The target is FdsD, the delta subunit of NADH-dependent formate dehydrogenase from Marinomonas.

Target sequence: MFHTEEESIVTMINQIAQNNVSAGSESEVADMVENHIVKFWSRRMKKILAEQLASGTAEFEPAALVVAQRLSAKASA

Starting minibinder sequence: MSPEDFLEMAEAYERTSKEDPGARPLGEESLRNMLKYFREDIPKASKEEQAKVVEVFAKVSPRVPEDLRKVLEEVRRRYRGQ

This is the structural model for those sequences.
């Protein structure tokens, strides 16, 4: 396979963050990105996102990292 | 990503576009990103995988905006047993 599901998930959240930098601060961008994922992503896609955060090997845009951390914290709380 | 993930996203897009129209542009962006990944993967997929994508895309197509629907239908036509 040219790219994995993991690569696709990380690329996709980074793209969403990049497309929304005009929303304002990193926190404001993160709010928009989080809302996007919560509303449109499947449970399986969110699970893969959390696994990629935990691996420590994924390269997240700043706002995307914030969102991954938020969603991971909510799942473990 | 599975074709079923795309269908689930399209169902969420359809629902959210009615209930929260302000989220529609973000939903369209998600759908466009997903379609891009499938278009990149489909040429490399097995015939069985291609047939599954064609089948599921028929369910995705009516739930997405016209510009994305046209691309989905082009993909279905191209891989429907060439």
């Amino acid at each position: 396979m040219f790219h994995t599901e993991e690569e696709s998930i990380v690329t996709m959240i980074n793209q969403i963050a990049q497309n929304n930098v005009s929303a304002g601060s990193e926190s404001e961008v993160a709010d928009m990105v989080e809302n996007h994922i919560v509303k449109f992503w499947s449970r399986r896609m969110k699970k893969i996102l959390a696994e990629q955060l935990a691996s420590g090997t994924a390269e997240f845009e700043p706002a995307a990292l914030v969102v991954a951390q938020r969603l991971s914290a909510k799942a473990s709380a | 990503m599975s074709p079923e993930d795309f269908l689930e996203m399209a169902e969420a897009y359809e629902r959210t576009s009615k209930e929260d129209p302000g989220a529609r542009p973000l939903g369209e962006e998600s759908l466009r990103n997903m379609l891009k990944y499938f278009r990149e993967d489909i040429p490399k997929a097995s015939k069985e995988e291609q047939a599954k994508v064609v089948e599921v895309f028929a369910k995705v197509s009516p739930r997405v905006p016209e510009d994305l629907r046209k691309v989905l239908e082009e993909v279905r036509r191209r891989y429907r047993g060439q």

All structures and effects on binding described here are computed predictions, plausible estimates rather than measurements.

## Round 1: K44S

K44S is predicted to bind about as well as the starting design, which remains the best design so far. K44, on the binder's second helix, rests against target F2, while the shorter serine makes no lasting contact. The lysine's touch on this aromatic ring seems to contribute little.

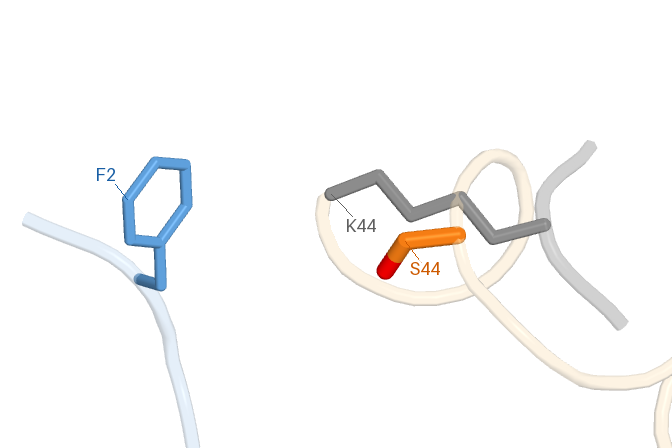
K44S beside target F2, with the old side chain in gray, the new one in orange and target residues in blue. Each close-up shows one of several predicted models, with close polar atoms joined by dashes; some don't hold up in repeat predictions, and the text doesn't count them.

## Round 2: M9F + G27I + E40K + E49L

With M9F + G27I + E40K + E49L, predicted binding is far worse, and the mutations are dropped. Before the change, M9 on the binder's first helix lies against target F40 and M45, binder G27 grazes F40, and neither glutamate holds a contact. The mutant cannot be placed reliably on the target. Extra bulk at positions 9 and 27 may crowd target F40, but no single mutation can be blamed.

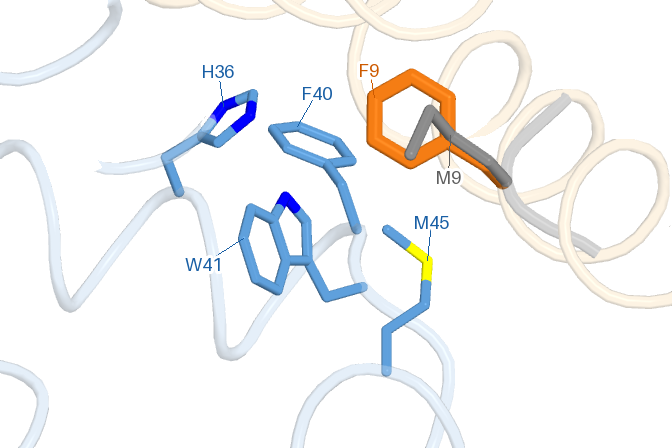
M9F with target H36, F40, W41 and M45.

## Round 3: E29Q

E29Q leaves predicted binding essentially unchanged and is not kept. E29, on the binder's second helix, sits against target N19 and hydrogen bonds to it. Glutamine has a similar shape without the charge, and only brushes target I16, N19 and N20. Neither the charge nor that hydrogen bond appears essential.

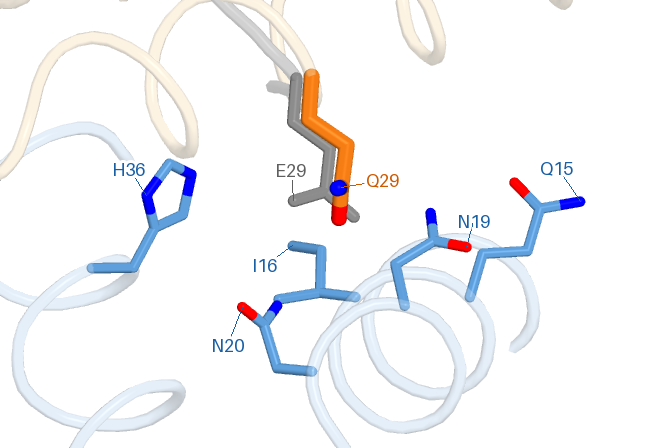
E29Q among target Q15, I16, N19, N20 and H36.

## Round 4: E8D + M9A + Y37M + D41S

E8D + M9A + Y37M + D41S is predicted to bind much like the starting design, which stays in place. The shorter residues at binder positions 8 and 9 draw back from target S42, F40 and M45. Flexible M37 keeps the tyrosine's contact with target S8 and extends to T11 and M12, while position 41 remains marginal.

Elsewhere, binder E29 gains hydrogen bonds to target N20 and H36. Binder M1 gains a backbone hydrogen bond to target S8 but leaves I9, and binder S30 fits less closely against target H36. These gains and losses may cancel.

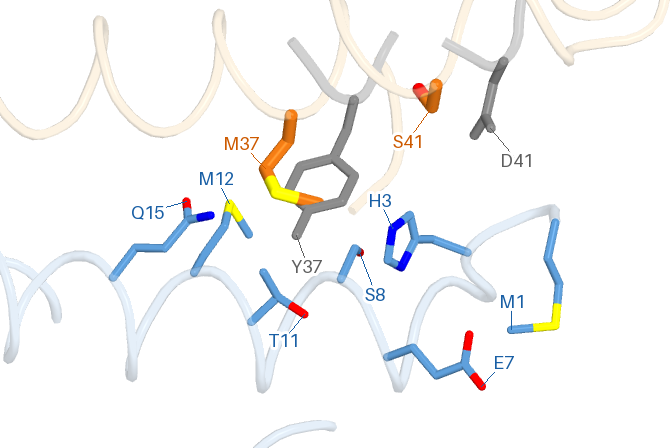
Y37M + D41S near target H3, S8, T11 and M12.

## Round 5: M1E

M1E is predicted to bind worse and is discarded. The binder's N-terminal methionine nestles among target I9, M12 and M45, and its backbone hydrogen bonds to target E5. Glutamate gives up these interactions and only skims target E5 and S8. A carboxylate is probably a poor match for a hydrophobic patch with an acidic neighbor.

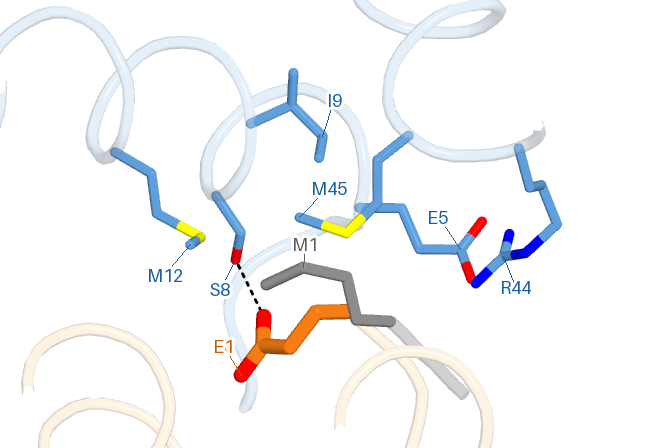
M1E with target E5, S8, I9, M12, R44 and M45.

## Round 6: Y13K + M34G + Y37F + K44Y

The prediction for Y13K + M34G + Y37F + K44Y is far worse binding, so the starting design stands. In that design, binder Y13 lightly meets target F40, and binder M34, Y37 and K44 lie against target M45, S8 and F2, respectively. The mutant has no dependable binding pose. Glycine at 34 removes a hydrophobic side chain and may loosen the second helix, and lysine at 13 replaces a ring with a charge, but their effects cannot be separated here.

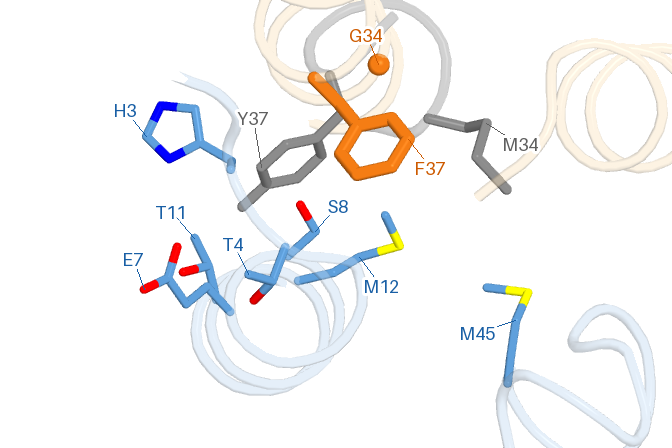
Y37F + M34G near target S8, T11, M12 and M45.

## Round 7: S30L

On its own, S30L is predicted to bind worse, and it is not carried forward. S30, on the binder's second helix, sits against target H36 and hydrogen bonds to it. With leucine, the binder's placement becomes uncertain. The mutation both removes a hydroxyl and adds bulk, and one plausible reading is that the site has too little room for a branched side chain.

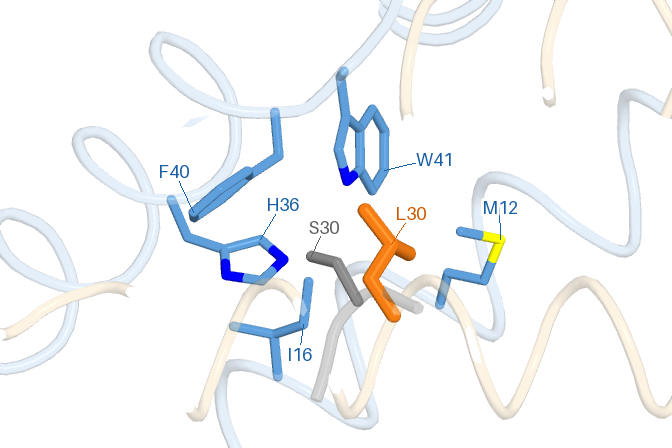
S30L with target M12, I16, H36, F40 and W41.

## Round 8: S2K + A23E + L26A + K52Y

S2K + A23E + L26A + K52Y is predicted to bind better and becomes the best design so far. Early in the binder's second helix, A23 simply rests on target K39. E23 keeps that contact and adds a salt bridge to K39 and a hydrogen bond to target N35. In the N-terminal loop, binder K2 turns serine's faint contacts into a salt bridge with target E5 and packing against target R44.

Binder A26 still meets target H36, without the backbone hydrogen bond seen with leucine, and binder S30 loses its packing on H36. Position 52, on the third helix, has no lasting target contact before or after. The new charge pairs are a likely source of the gain, although no mutation is tested alone.

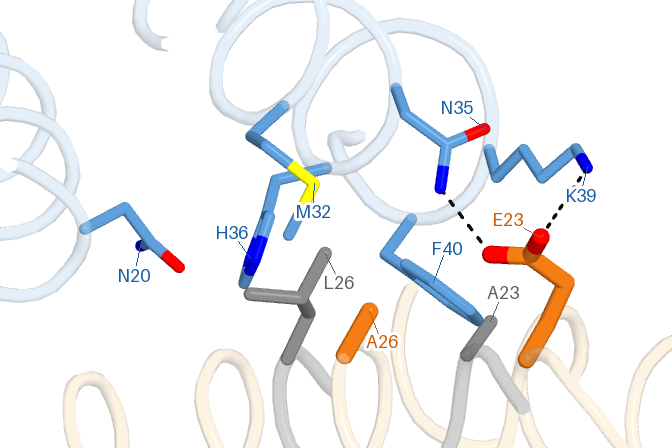
L26A + A23E near target N35, H36, K39 and F40.

## Round 9: D5E + A12F + T16I + S30A

Adding D5E + A12F + T16I + S30A makes predicted binding worse, and the set is dropped. In the best design so far, binder D5 forms a salt bridge with target R44 and a hydrogen bond with S42, while binder A12 and T16 lie against target F40.

The mutant docks differently. Its glutamate at position 5 moves to target I16, N19 and H36, its F12 to the patch around target I9, M12 and M45, and its I16 to target E5 and R44. Binder A30 lacks serine's hydrogen bond to target H36 and only grazes F40. The enlarged face of the first helix may no longer fit its original site, but the shift obscures each mutation's own effect.

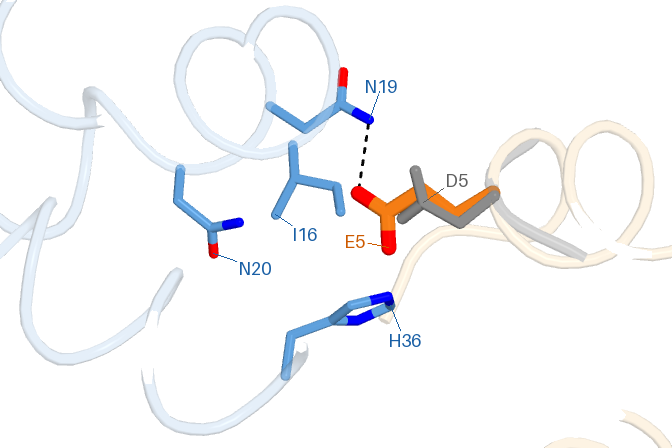
D5E with target I16, N19, N20 and H36, the old binder overlaid on the new pose.

## Round 10: E23K + D41P + K44L + E49S

E23K + D41P + K44L + E49S is predicted to bind worse than the best design so far and is set aside. Reversing the charge at binder position 23 removes its salt bridge to target K39 and its hydrogen bond to N35. Binder D20 also loses its bridge to K39, and binder M9 and A26 slip off target F40 and H36, respectively.

Binder P41 now rests on target F2, L44 lets go of it, and position 49 stays out of contact. Repulsion from K39 is a likely contributor, though proline may also distort the second helix.

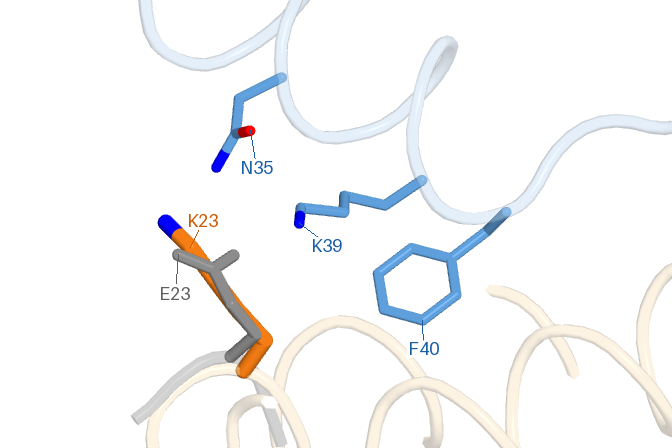
E23K with target N35, K39 and F40.

## Round 11: D41R

The single mutation D41R is predicted to bind better and joins the best design so far. Aspartate, late in the binder's second helix, hardly reaches target F2. Arginine lies against that ring and hydrogen bonds to target S8, and the backbone of binder M1 regains its hydrogen bond to target E5. Arginine's length and flat guanidinium group probably suit a site that offers both aromatic and polar partners.

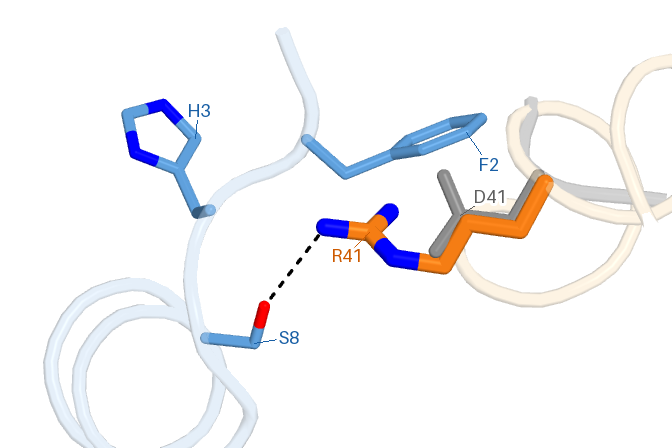
D41R with target F2, H3 and S8.

## Round 12: K2E + E40H + R41W + K44M

Predicted binding is far worse with K2E + E40H + R41W + K44M, and none of them is kept. Binder position 2 still lies against target R44, but trades a like-charge approach to R44 for one to target E5. Tryptophan at 41 loses arginine's contacts with target F2 and S8, and binder E8 loses a salt bridge to target R43.

Binder M44 keeps the contact with target F2, and position 40 stays peripheral. The charge reversal and the loss of R41 are both reasonable suspects.

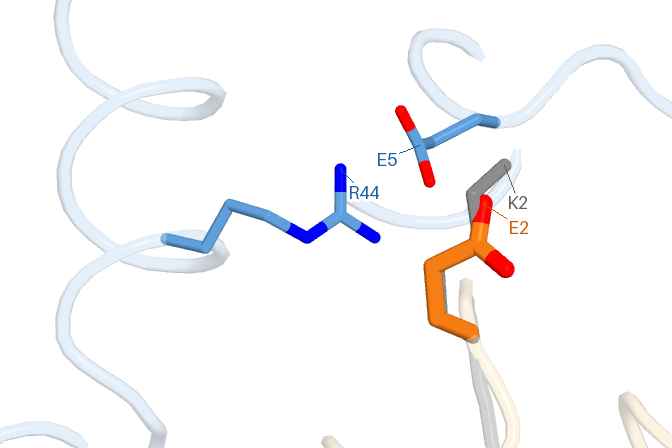
K2E with target E5 and R44.

## Round 13: S30A

S30A, this time alone, is predicted to bind better and is carried forward. Binder S30 hydrogen bonds to target H36, whereas alanine fits against both H36 and F40. The gain comes even though binder A26 loses its contact with H36 and binder E29 its hydrogen bond to it.

Together with S30L, this suggests a tight site that prefers a small nonpolar side chain. It also suggests that the loss in round 9 depends on the accompanying mutations.

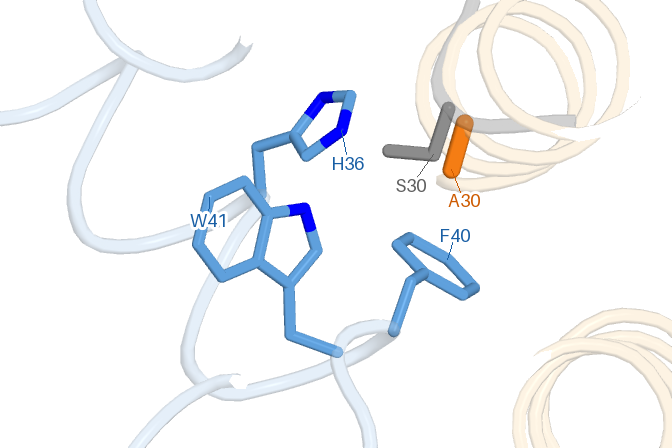
S30A with target H36, F40 and W41.

## Round 14: M1R + Y13W + E23K + Y37F

M1R + Y13W + E23K + Y37F is predicted to bind far worse, leaving the best design so far unchanged. Binder R1 keeps the backbone hydrogen bond to target E5 and the contact with M12, and bonds to S8, but leaves hydrophobic I9 and M45. Binder K23 still touches target K39, without the salt bridge or the hydrogen bond to N35.

Binder F37 retreats from target S8, and W13, like tyrosine, only skims target F40. Binder M9 and A12 also come off F40, and E29 loses its hydrogen bond to target N19. The losses are too widespread to assign to one mutation.

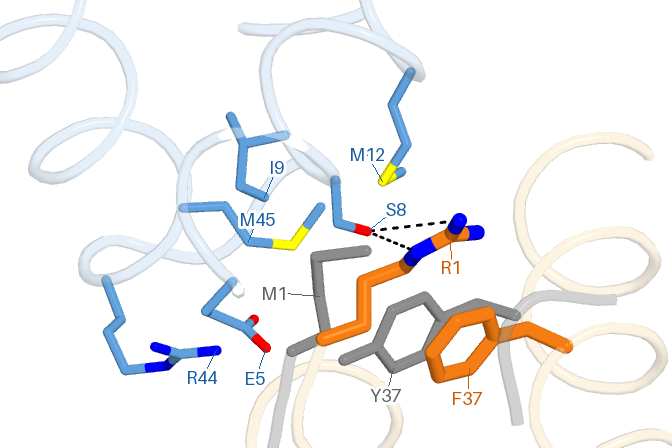
M1R + Y37F with target E5, S8, I9, M12, R44 and M45.

## Round 15: Y13N

With Y13N alone, the design is predicted to bind far worse, so tyrosine stays. Both residues, on the binder's first helix, make only glancing contact with target F40, which does not explain the result. Their neighbors change more: binder M9 and A12 leave F40, M9 meets target W41, and binder E29 loses its hydrogen bond to target N19.

The same losses accompany Y13W in round 14. Tyrosine may therefore brace the binder's helices so that other side chains can reach the target.

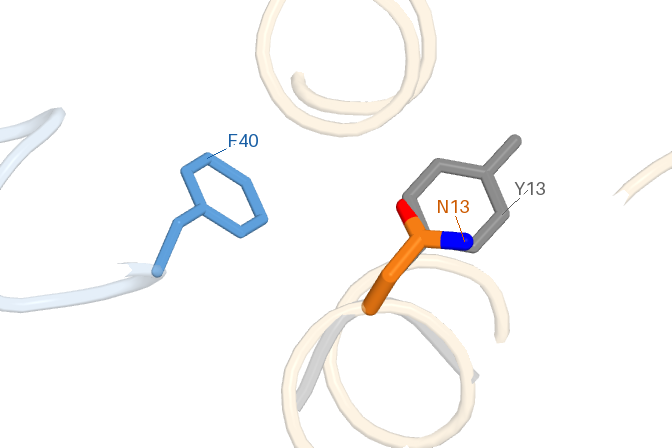
Y13N beside target F40.

## Round 16: E40A

E40A makes no clear difference to predicted binding and is not adopted. At this position on the binder's second helix, glutamate and alanine both just brush target F2. The side chain seems to matter little at this edge of the interface.

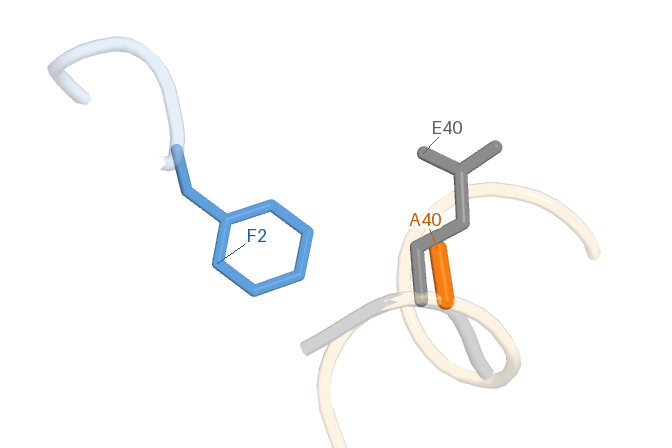
E40A beside target F2.

## Round 17: R41K

R41K is predicted to bind worse, and arginine is retained. Binder R41 lies against target F2, while lysine instead hydrogen bonds to the backbone of target H3. Since both are positive, arginine's advantage probably comes from its shape and fit against the ring rather than from charge alone.

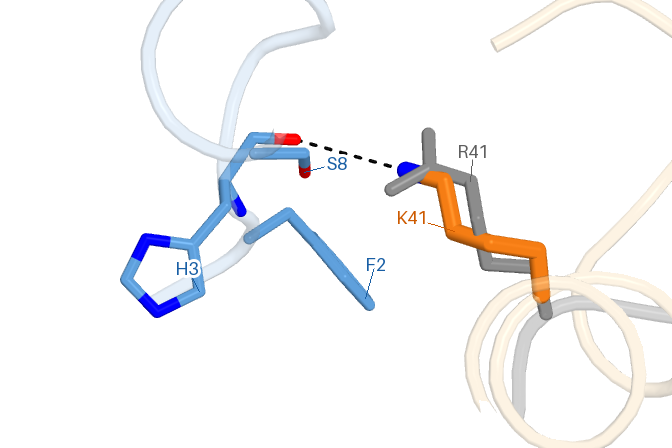
R41K with target F2, H3 and S8.

## The final design

The best design overall comes from round 13. It carries S2K + A23E + L26A + S30A + D41R + K52Y and is predicted to bind far better than the starting design, with a confidently modelled interface.

Final sequence: MKPEDFLEMAEAYERTSKEDPGERPAGEEALRNMLKYFRERIPKASKEEQAYVVEVFAKVSPRVPEDLRKVLEEVRRRYRGQ

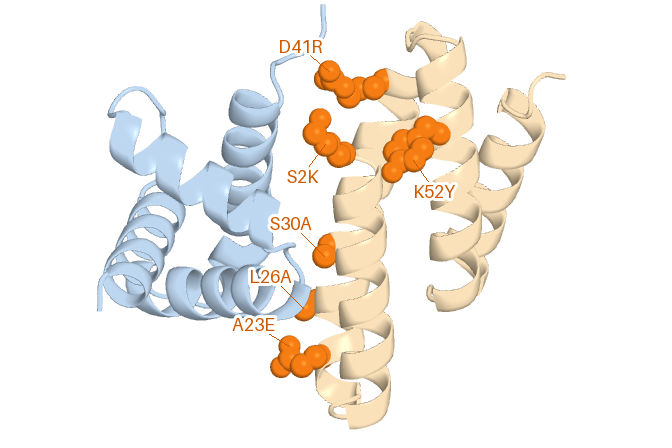
The final complex, with the target in pale blue, the binder in pale orange and the side chains that differ from the start as orange spheres.

## What the predictions favor

The predictions favor a close-fitting, largely nonpolar center. Binder M9, A12, T16 and A30 surround target F40, and binder M1, M9 and M34 cover target M45, with M1 also reaching target I9 and M12. Position 30 does better with alanine than with serine or leucine, and position 1 with methionine than with glutamate. Binder Y13 is worth keeping despite its slight direct contact.

Around this center, they favor acidic residues facing the target's basic ones: binder D20 and E23 at target K39, and binder D5 at target R44. Support for these comes from contacts and combined mutations rather than single ones. Single mutations do support arginine at binder position 41, against target F2, while E29Q, E40A and K44S change little.

The predictions argue against bulk at binder position 30, an acid at position 1, and replacing Y13 or R41. Less directly, they also discourage lysine opposite target K39, larger side chains around target F40, and new glycine or proline in the binder's second helix.